A binder for this site on the SnoaL-like polyketide cyclase from Pseudomonadota had to meet two chemical demands at once. The surface offered alanine, leucine and tryptophan side chains, which are favorable to bury, alongside acidic side chains, glutamines and exposed loop backbone, which are costly to take out of water without a polar partner.

Target sequence: MSDNANIQLARRWFEDVWNRRHDATVHELLHAEAVGHLEGADVHGVNEFLAARAALLGAFPDLRVTLESVIGQGDDVVVRWSATATHRGADLGLAPSNRAVGFRGISWFRFADGRIVEGWDAWNQGGLLASLQAVA

Starting 89-residue minibinder: DDDDVARVFFAAFMYAANLPPEIARAVRDAARRIRASPEGDKKKRKREIRRLIRKLRSYYRYYRRRDPGGVDVRNLRRILRLLEKLLRQ

A model of the two together, with the target as the first chain:
């Protein structure tokens, strides 16, 4: 799979999965045994990914991701993104604060045969949680 | 419900990322053992969650005594509330 093809798959992942919440794209693009290395934990396979997304969207139902830069080489694609949301839900165990929030991150995807087989995220998770806990 | 367990453990992981490594490891180890369990084995899942809660309560008591207003105490309390709620379902 060429660099350009993997880049387009990564763009499609964010748009379909995170912005449109299109579950079919998760099954299409995520390898059944893929591993996501999130801050603090690994997420294994489709069902655990969907649970992670559900928890985040359950706290931030209006979450929207913007891709700031996408670069790729071989099987690897790296995305620099930003996100906006409002804390309107309780799914992360905090009463909704109704605060507007923004955060930024970098995601690294490894592809094999047109599917994501491994991924790494780095973003300001600790800072976000600290700000929400400070007003709780 | 398998979806609820995965959602609660994801939320627990978000708080555990800021805890001392041995505590974060305890949460990951419990999740790994639950993932390795036969699908639908609710007894084994609940046993692993209870075991994790007991371990986290021990850490919670230790840190509460030494720094009762600290971030470790707050994160542990949050994880415990999430897990305890999960057991009641």
């Amino acid at each position: 799979m060429s660099d350009n093809a993997n880049i387009q798959l990564a763009r499609r992942w964010f748009e379909d999965v995170w912005n449109r919440r299109h579950d079919a794209t998760v099954h299409e693009l995520l390898h059944a045994e893929a591993v996501g290395h999130l801050e603090g934990a690994d997420v294994h396979g489709v069902n655990e990914f969907l649970a992670a997304r559900a928890a985040l969207l359950g706290a931030f139902p209006d979450l929207r991701v913007t891709l700031e830069s996408v670069i790729g080489q071989g099987d690897d694609v790296v995305v620099r993104w930003s996100a906006t949301a409002t804390h309107r839900g309780a799914d992360l165990g905090l009463a909704p604060s109704n605060r507007a929030v923004g955060f930024r991150g970098i995601s690294w995807f490894r592809f094999a045969d047109g599917r994501i087989v491994e991924g790494w995220d780095a973003w300001n998770q600790g800072g976000l949680l600290a700000s929400l806990q400070a007003v709780a | 419900d398998d979806d609820d367990v995965a959602r609660v453990f994801f939320a627990a992981f978000m708080y555990a990322a800021n805890l001392p490594p041995e505590i974060a490891r305890a949460v990951r180890d419990a999740a790994r053992r639950i993932r390795a369990s036969p699908e639908g084995d609710k007894k084994k899942r609940k046993r692993e969650i209870r075991r994790l809660i007991r371990k986290l309560r021990s850490y919670y008591r230790y840190y509460r005594r030494r720094d009762p207003g600290g971030v470790d105490v707050r994160n542990l309390r949050r994880i415990l509330r999430l897990l305890e709620k999960l057991l009641r379902q």

In the starting complex, binder helix 1 laid F10, A11, F13, M14 and Y15 against largely nonpolar target residues. Binder R7 and R35 formed salt bridges, and helices 2 and 4 added hydrogen bonds. All structures and binding effects here were computed rather than measured, and experiments might show otherwise. Each variant carried substitutions in the best binder so far, termed the template.

The first variant combined R7A in helix 1 with R35I in helix 2 and was predicted to destabilize the complex severely. R7 had rested on target A51 and A54 and paired with target D91, while R35 had lain against target H44 and paired with target E48. Neither replacement could form a salt bridge, and the binder could not be placed reliably. At least one arginine therefore seemed important, and both were retained.

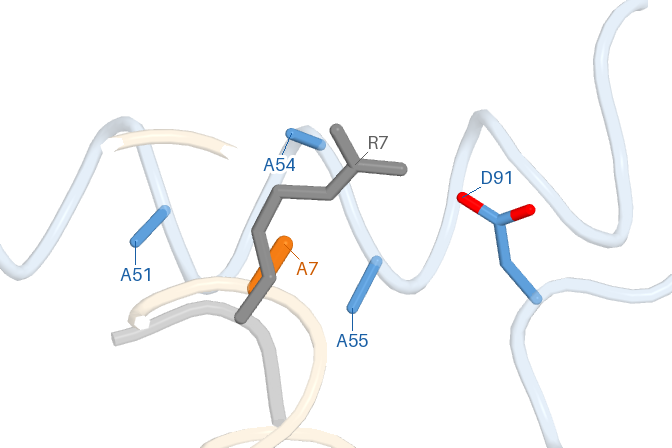
R7A beside target A51, A54, A55 and D91, with the old side chain in gray, the new one in orange and target residues in blue. In every panel, a dashed line is a polar contact in that particular model; only those that persist from model to model count as bonds in the text.

V71Q, in helix 4, was predicted to boost binding. Valine had made no lasting contact, whereas glutamine touched target A130 and hydrogen-bonded to target Q133, which binder R74 and R78 now also engaged. The longer, polar side chain apparently brought this target helix within reach. This variant became the template.

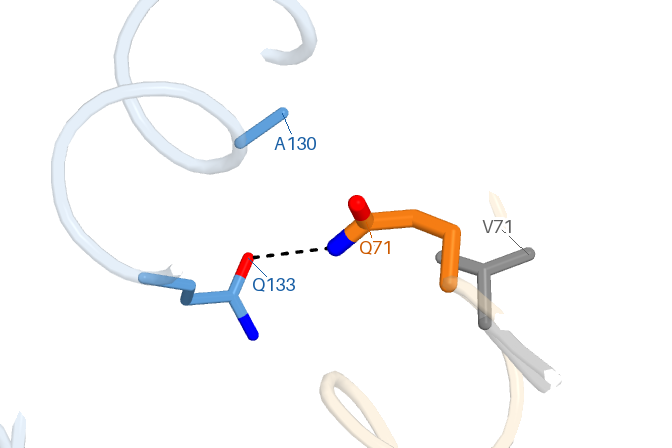
V71Q with target A130 and Q133.

With M14V in helix 1, predicted binding was greatly diminished. Methionine had extended among target L56, L92, W123, Q125 and L129. Valine kept the backbone hydrogen bond to target Q125 but reached only that residue and L129. A short, branched side chain probably could not fill the space occupied by flexible methionine, and M14 stayed.

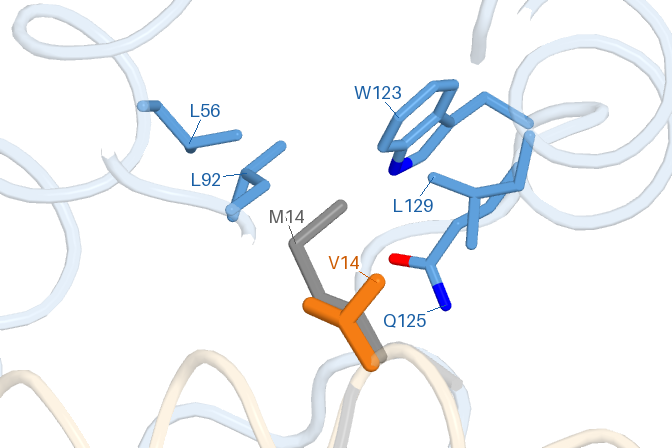
M14V among target L56, L92, W123, Q125 and L129.

Combining Y15H in helix 1, R35I in helix 2 and R74Q in helix 4 was predicted to destabilize the complex strongly. Y15 had covered target L92, L129 and Q133 and hydrogen-bonded to the L92 backbone. R35 had paired with target E48, and R74 had made a backbone hydrogen bond to target Q133. No dependable binding arrangement emerged, so the damage could not be apportioned, and the template stood.

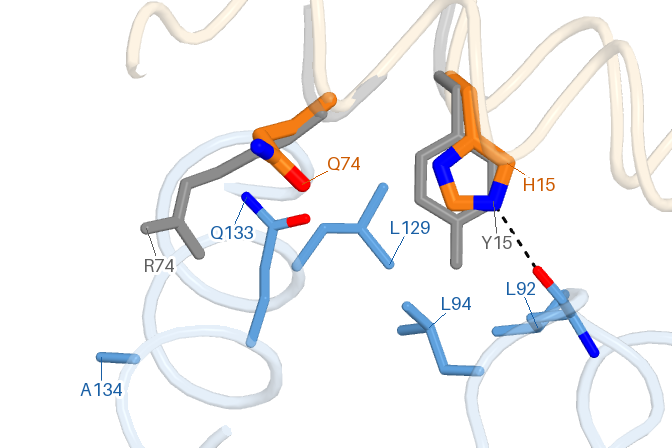
Y15H and R74Q near target L92, L94, L129 and Q133.

The helix 1 pair F10N and M14S was predicted to diminish binding sharply. F10 had nestled against target L38, A52, A55 and L56, sharing the last of these with binder M14. The variant had no credible placement and was discarded. Small polar side chains presumably buried too little of this hydrophobic surface to repay the cost of shedding water.

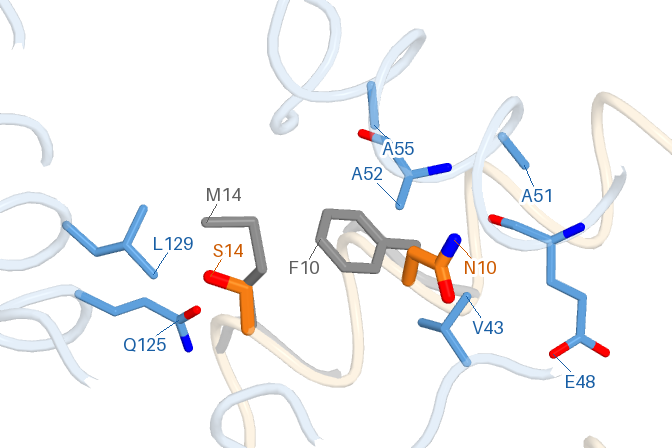
M14S and F10N, with the variant laid onto the earlier design's pose, near target V43, A52, A55, Q125 and L129.

F10L and F13V in helix 1, together with L82M in helix 4, were predicted to destabilize the complex and were not kept. L10 met target A51 and A52 but not L38, A55 or L56. V13 still touched target A41 and added G40, while M82 remained on target G93. Binder M14 also lost target L56, and hydrogen bonds to target Q133 lapsed. The missing ring at position 10 was a plausible cause, although this variant did not isolate it.

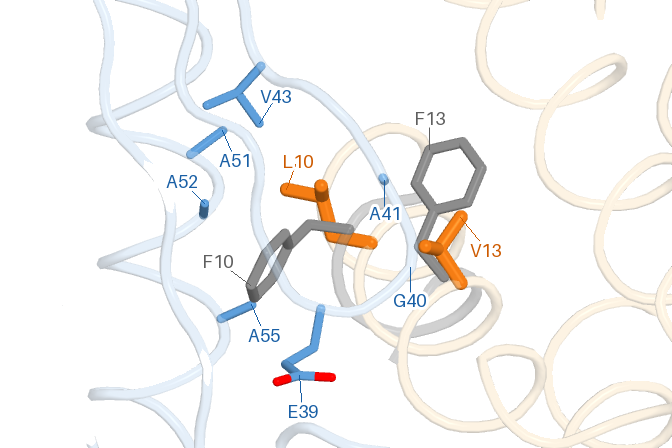
F10L and F13V near target G40, A41, A51, A52 and A55.

Introducing R7E and A11E into helix 1 was predicted to diminish binding. The salt bridge to target D91 disappeared, and both new carboxylates lay near that aspartate. E11 gained contact with target A55 and a hydrogen bond to the target L92 backbone, but helix 4 lost contacts with target Q133. Charge repulsion probably helped outweigh the gains, and the template was unchanged.

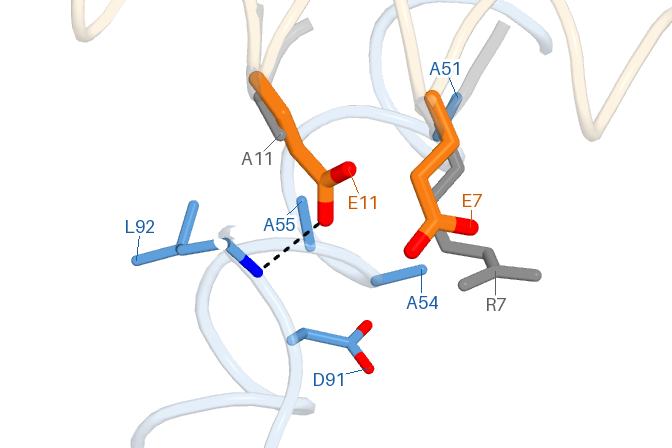
R7E and A11E beside target A54, A55, D91 and L92.

F10Y left the predicted stability of the complex essentially unchanged. Tyrosine held on to target L38 and A52 and exchanged target A55 and L56 for V43. The site seemed to accept another aromatic ring even with shifted contacts, but the hydroxyl brought no evident benefit, so F10 remained.

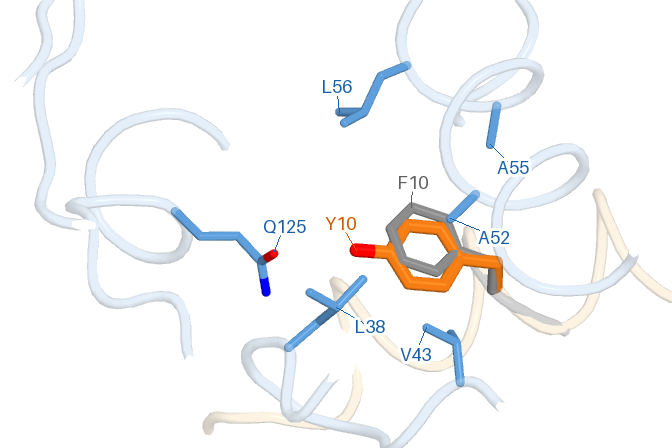
F10Y among target L38, V43, A52, A55 and L56.

A variant bearing F13D, Y15F and R35E was predicted to destabilize the complex greatly. D13 put a charge against nonpolar target A41. F15 preserved the tyrosine's packing and added target L94, but lacked the hydroxyl to bond with the target L92 backbone. E35 faced target E48 with a like charge in place of a salt bridge. Any of these could have contributed, and none was carried forward.

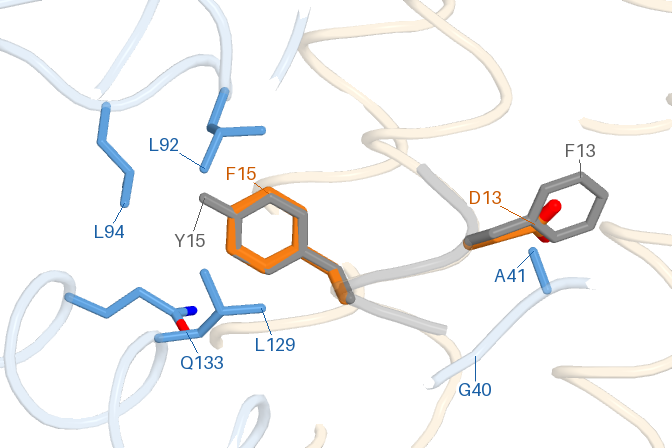
Y15F and F13D with target G40, A41, L92, L94, L129 and Q133.

A6L, in helix 1, was predicted to stabilize the complex. Alanine had only grazed target A51, whereas leucine settled against it. The larger side chain likely buried more nonpolar surface while leaving the other contacts intact. L6 entered the template.

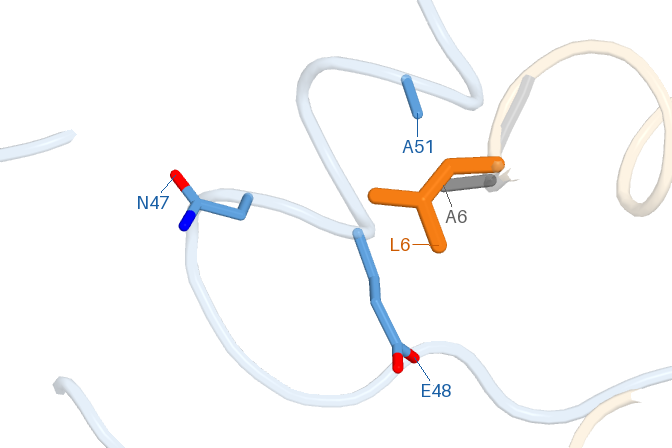
A6L beside target N47, E48 and A51.

Together, L6W and A11V were predicted to boost binding. W6 lay against target E48 instead of A51, and V11 touched target L92 as alanine had. Binder R35 regained target H44, although binder R74 and L82 lost their contacts with target Q133 and G93, respectively. Added bulk may have improved the fit at either substituted position, and both changes were adopted.

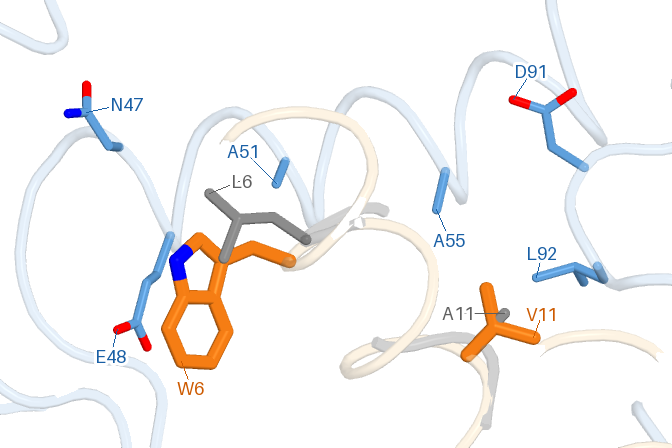
L6W and A11V near target E48, A51, A55, D91 and L92.

Predicted binding was diminished by F13R. Arginine still touched target A41 and added a hydrogen bond to the target D42 backbone, while binder F10 gained target A41 and V43. However, binder M14 lost target W123, and binder R28 lost its bond to the target G40 backbone. The local gains seemed to come at the expense of the surrounding fit, so F13 was kept.

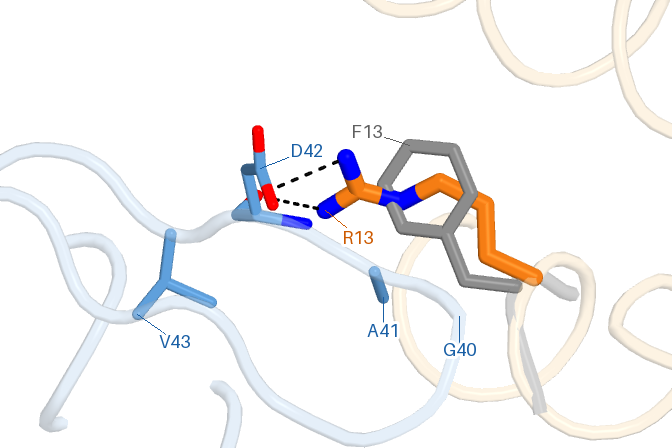
F13R with target G40, A41, D42 and V43.

A24S, in helix 2, had no appreciable effect on predicted binding. Neither alanine nor serine made a persistent contact with the target, which presumably left the added hydroxyl with little to contribute. The template retained A24.

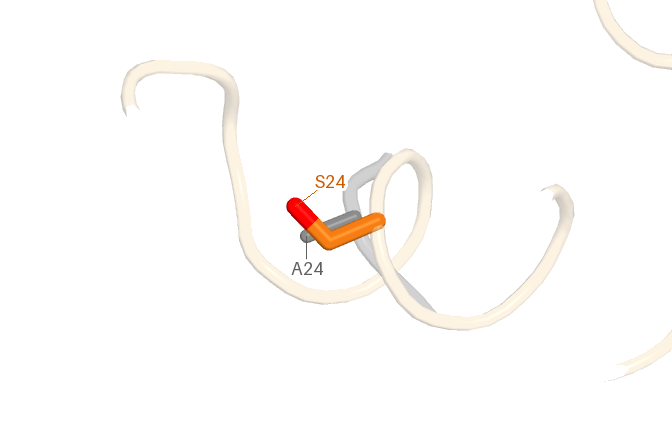
A24S, with no target residue close enough to be drawn.

The reversion W6L, paired with R74Q, was predicted to destabilize the complex. L6 touched target N47, E48 and A51, where tryptophan had touched only E48. R74 had lacked a steady partner in this template, and Q74 merely brushed target Q133. These contacts did not explain the decline. The result was compatible with a preference for tryptophan, but R74Q could also have mattered, and neither substitution was kept.

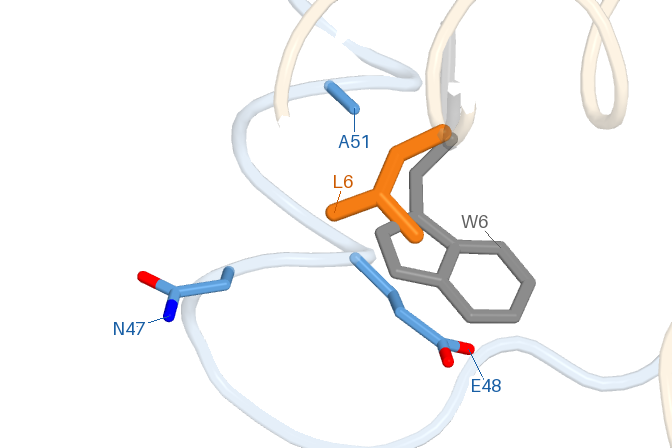
W6L beside target N47, E48 and A51.

N18A in helix 1, K44A in helix 3 and R78I in helix 4 were jointly predicted to stabilize the complex. N18 had only skimmed target G126, K44 had lacked a lasting contact, and neither alanine engaged the target. I78 gave up the arginine's hydrogen bond to the target G93 backbone and its contact with target L94, resting on target G93 and Q133. Binder Y15 lost target Q133. The contacts offered no clear explanation for the gain, and all three substitutions passed into the template.

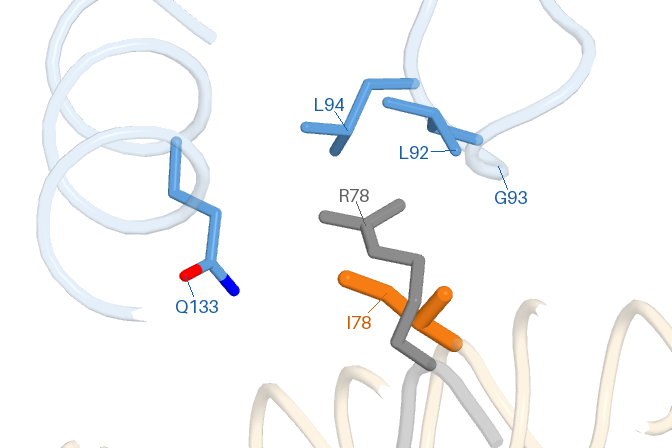
R78I near target L92, G93, L94 and Q133.

F10Y, R35L and the helix 4 substitution R81Q were predicted to diminish binding steeply. Y10 again traded target A55 and L56 for V43, this time adding A41. L35 reached neither target H44 nor E48, and Q81 lost the arginine's hydrogen bond to the target G93 backbone. Contacts with target E39, G40 and W123 also lapsed. Because F10Y alone had been neutral in an earlier template, the arginine replacements were the likelier cause. The variant was set aside.

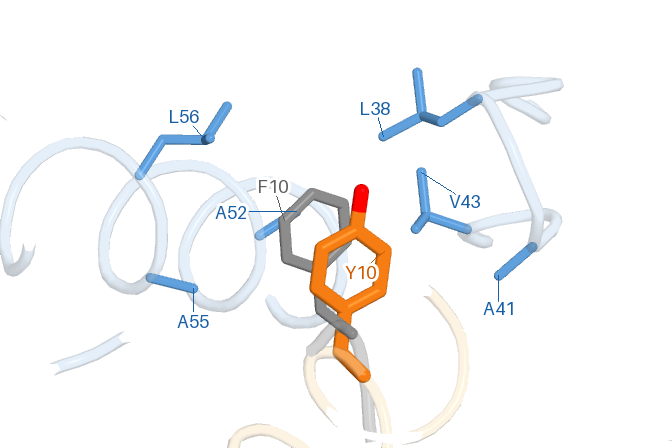
F10Y among target L38, A41, V43, A52, A55 and L56.

R7A and R35I, applied to the current template, were predicted to destabilize the complex severely. The salt bridges to target D91 and E48 vanished, and the binder adopted a different pose, with A7 out of steady contact and I35 against target A122, W123 and N124. This suggested that the charge pairs helped orient the binder, a role that the accumulated substitutions did not replace. Both arginines stayed.

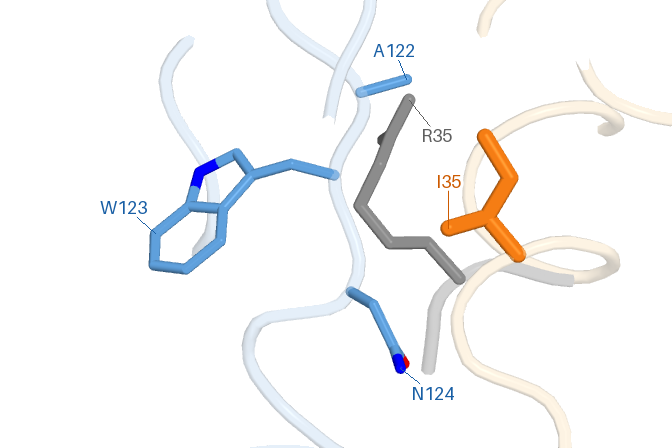
R35I near target A122, W123 and N124, with the old binder laid onto the new pose.

F10L on its own was predicted to diminish binding. Of the phenylalanine's partners, target L38, A52, A55 and L56, leucine retained only A52. Since tyrosine had been tolerated, the position appeared to need the size and flat face of an aromatic ring more than hydrophobicity alone. F10 was retained.

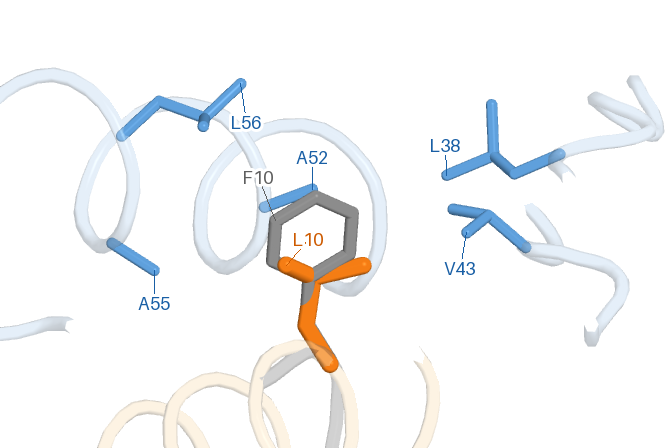
F10L among target L38, V43, A52, A55 and L56.

The best design overall differed from the start by A6W, A11V, N18A, K44A, V71Q and R78I. Together these were predicted to stabilize the complex greatly, and the interface was modelled with confidence.

Final binder sequence: DDDDVWRVFFVAFMYAAALPPEIARAVRDAARRIRASPEGDKKARKREIRRLIRKLRSYYRYYRRRDPGGQDVRNLRIILRLLEKLLRQ

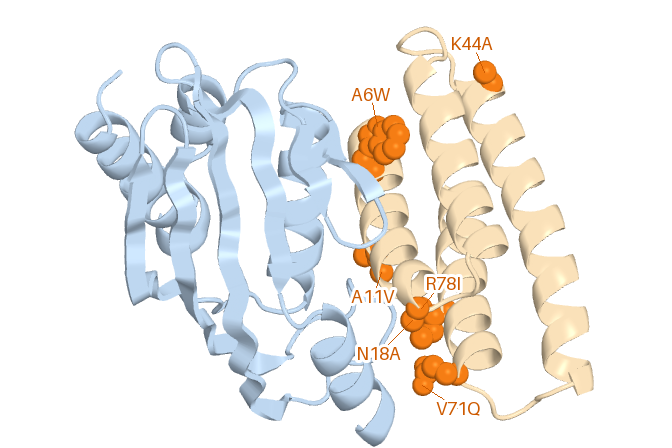
The whole final complex, with the target in pale blue, the binder in pale orange and the side chains that differ from the start as orange spheres.

For this target, the predictions favored a hydrophobic face on binder helix 1, supported by charge pairs. Its clearest requirements were an aromatic ring at position 10, against target L38 and A52, and a long nonpolar side chain at 14, where methionine reached target L56, W123 and L129. Phenylalanine was preferred to arginine at 13, over target A41. Binder R7 and R35 complemented target D91 and E48, and binder Y15 bonded to the target L92 backbone, although these three were only ever changed in combinations.

Around that core, the predictions favored a bulky hydrophobic residue at binder position 6 and a glutamine at 71 that could hydrogen-bond to target Q133. Binder V11, A18, A44 and I78 were supported only as members of groups. The changes to avoid were smaller side chains at positions 10 and 14, acidic residues facing target D91 or E48, and the joint removal of the arginines that paired with them.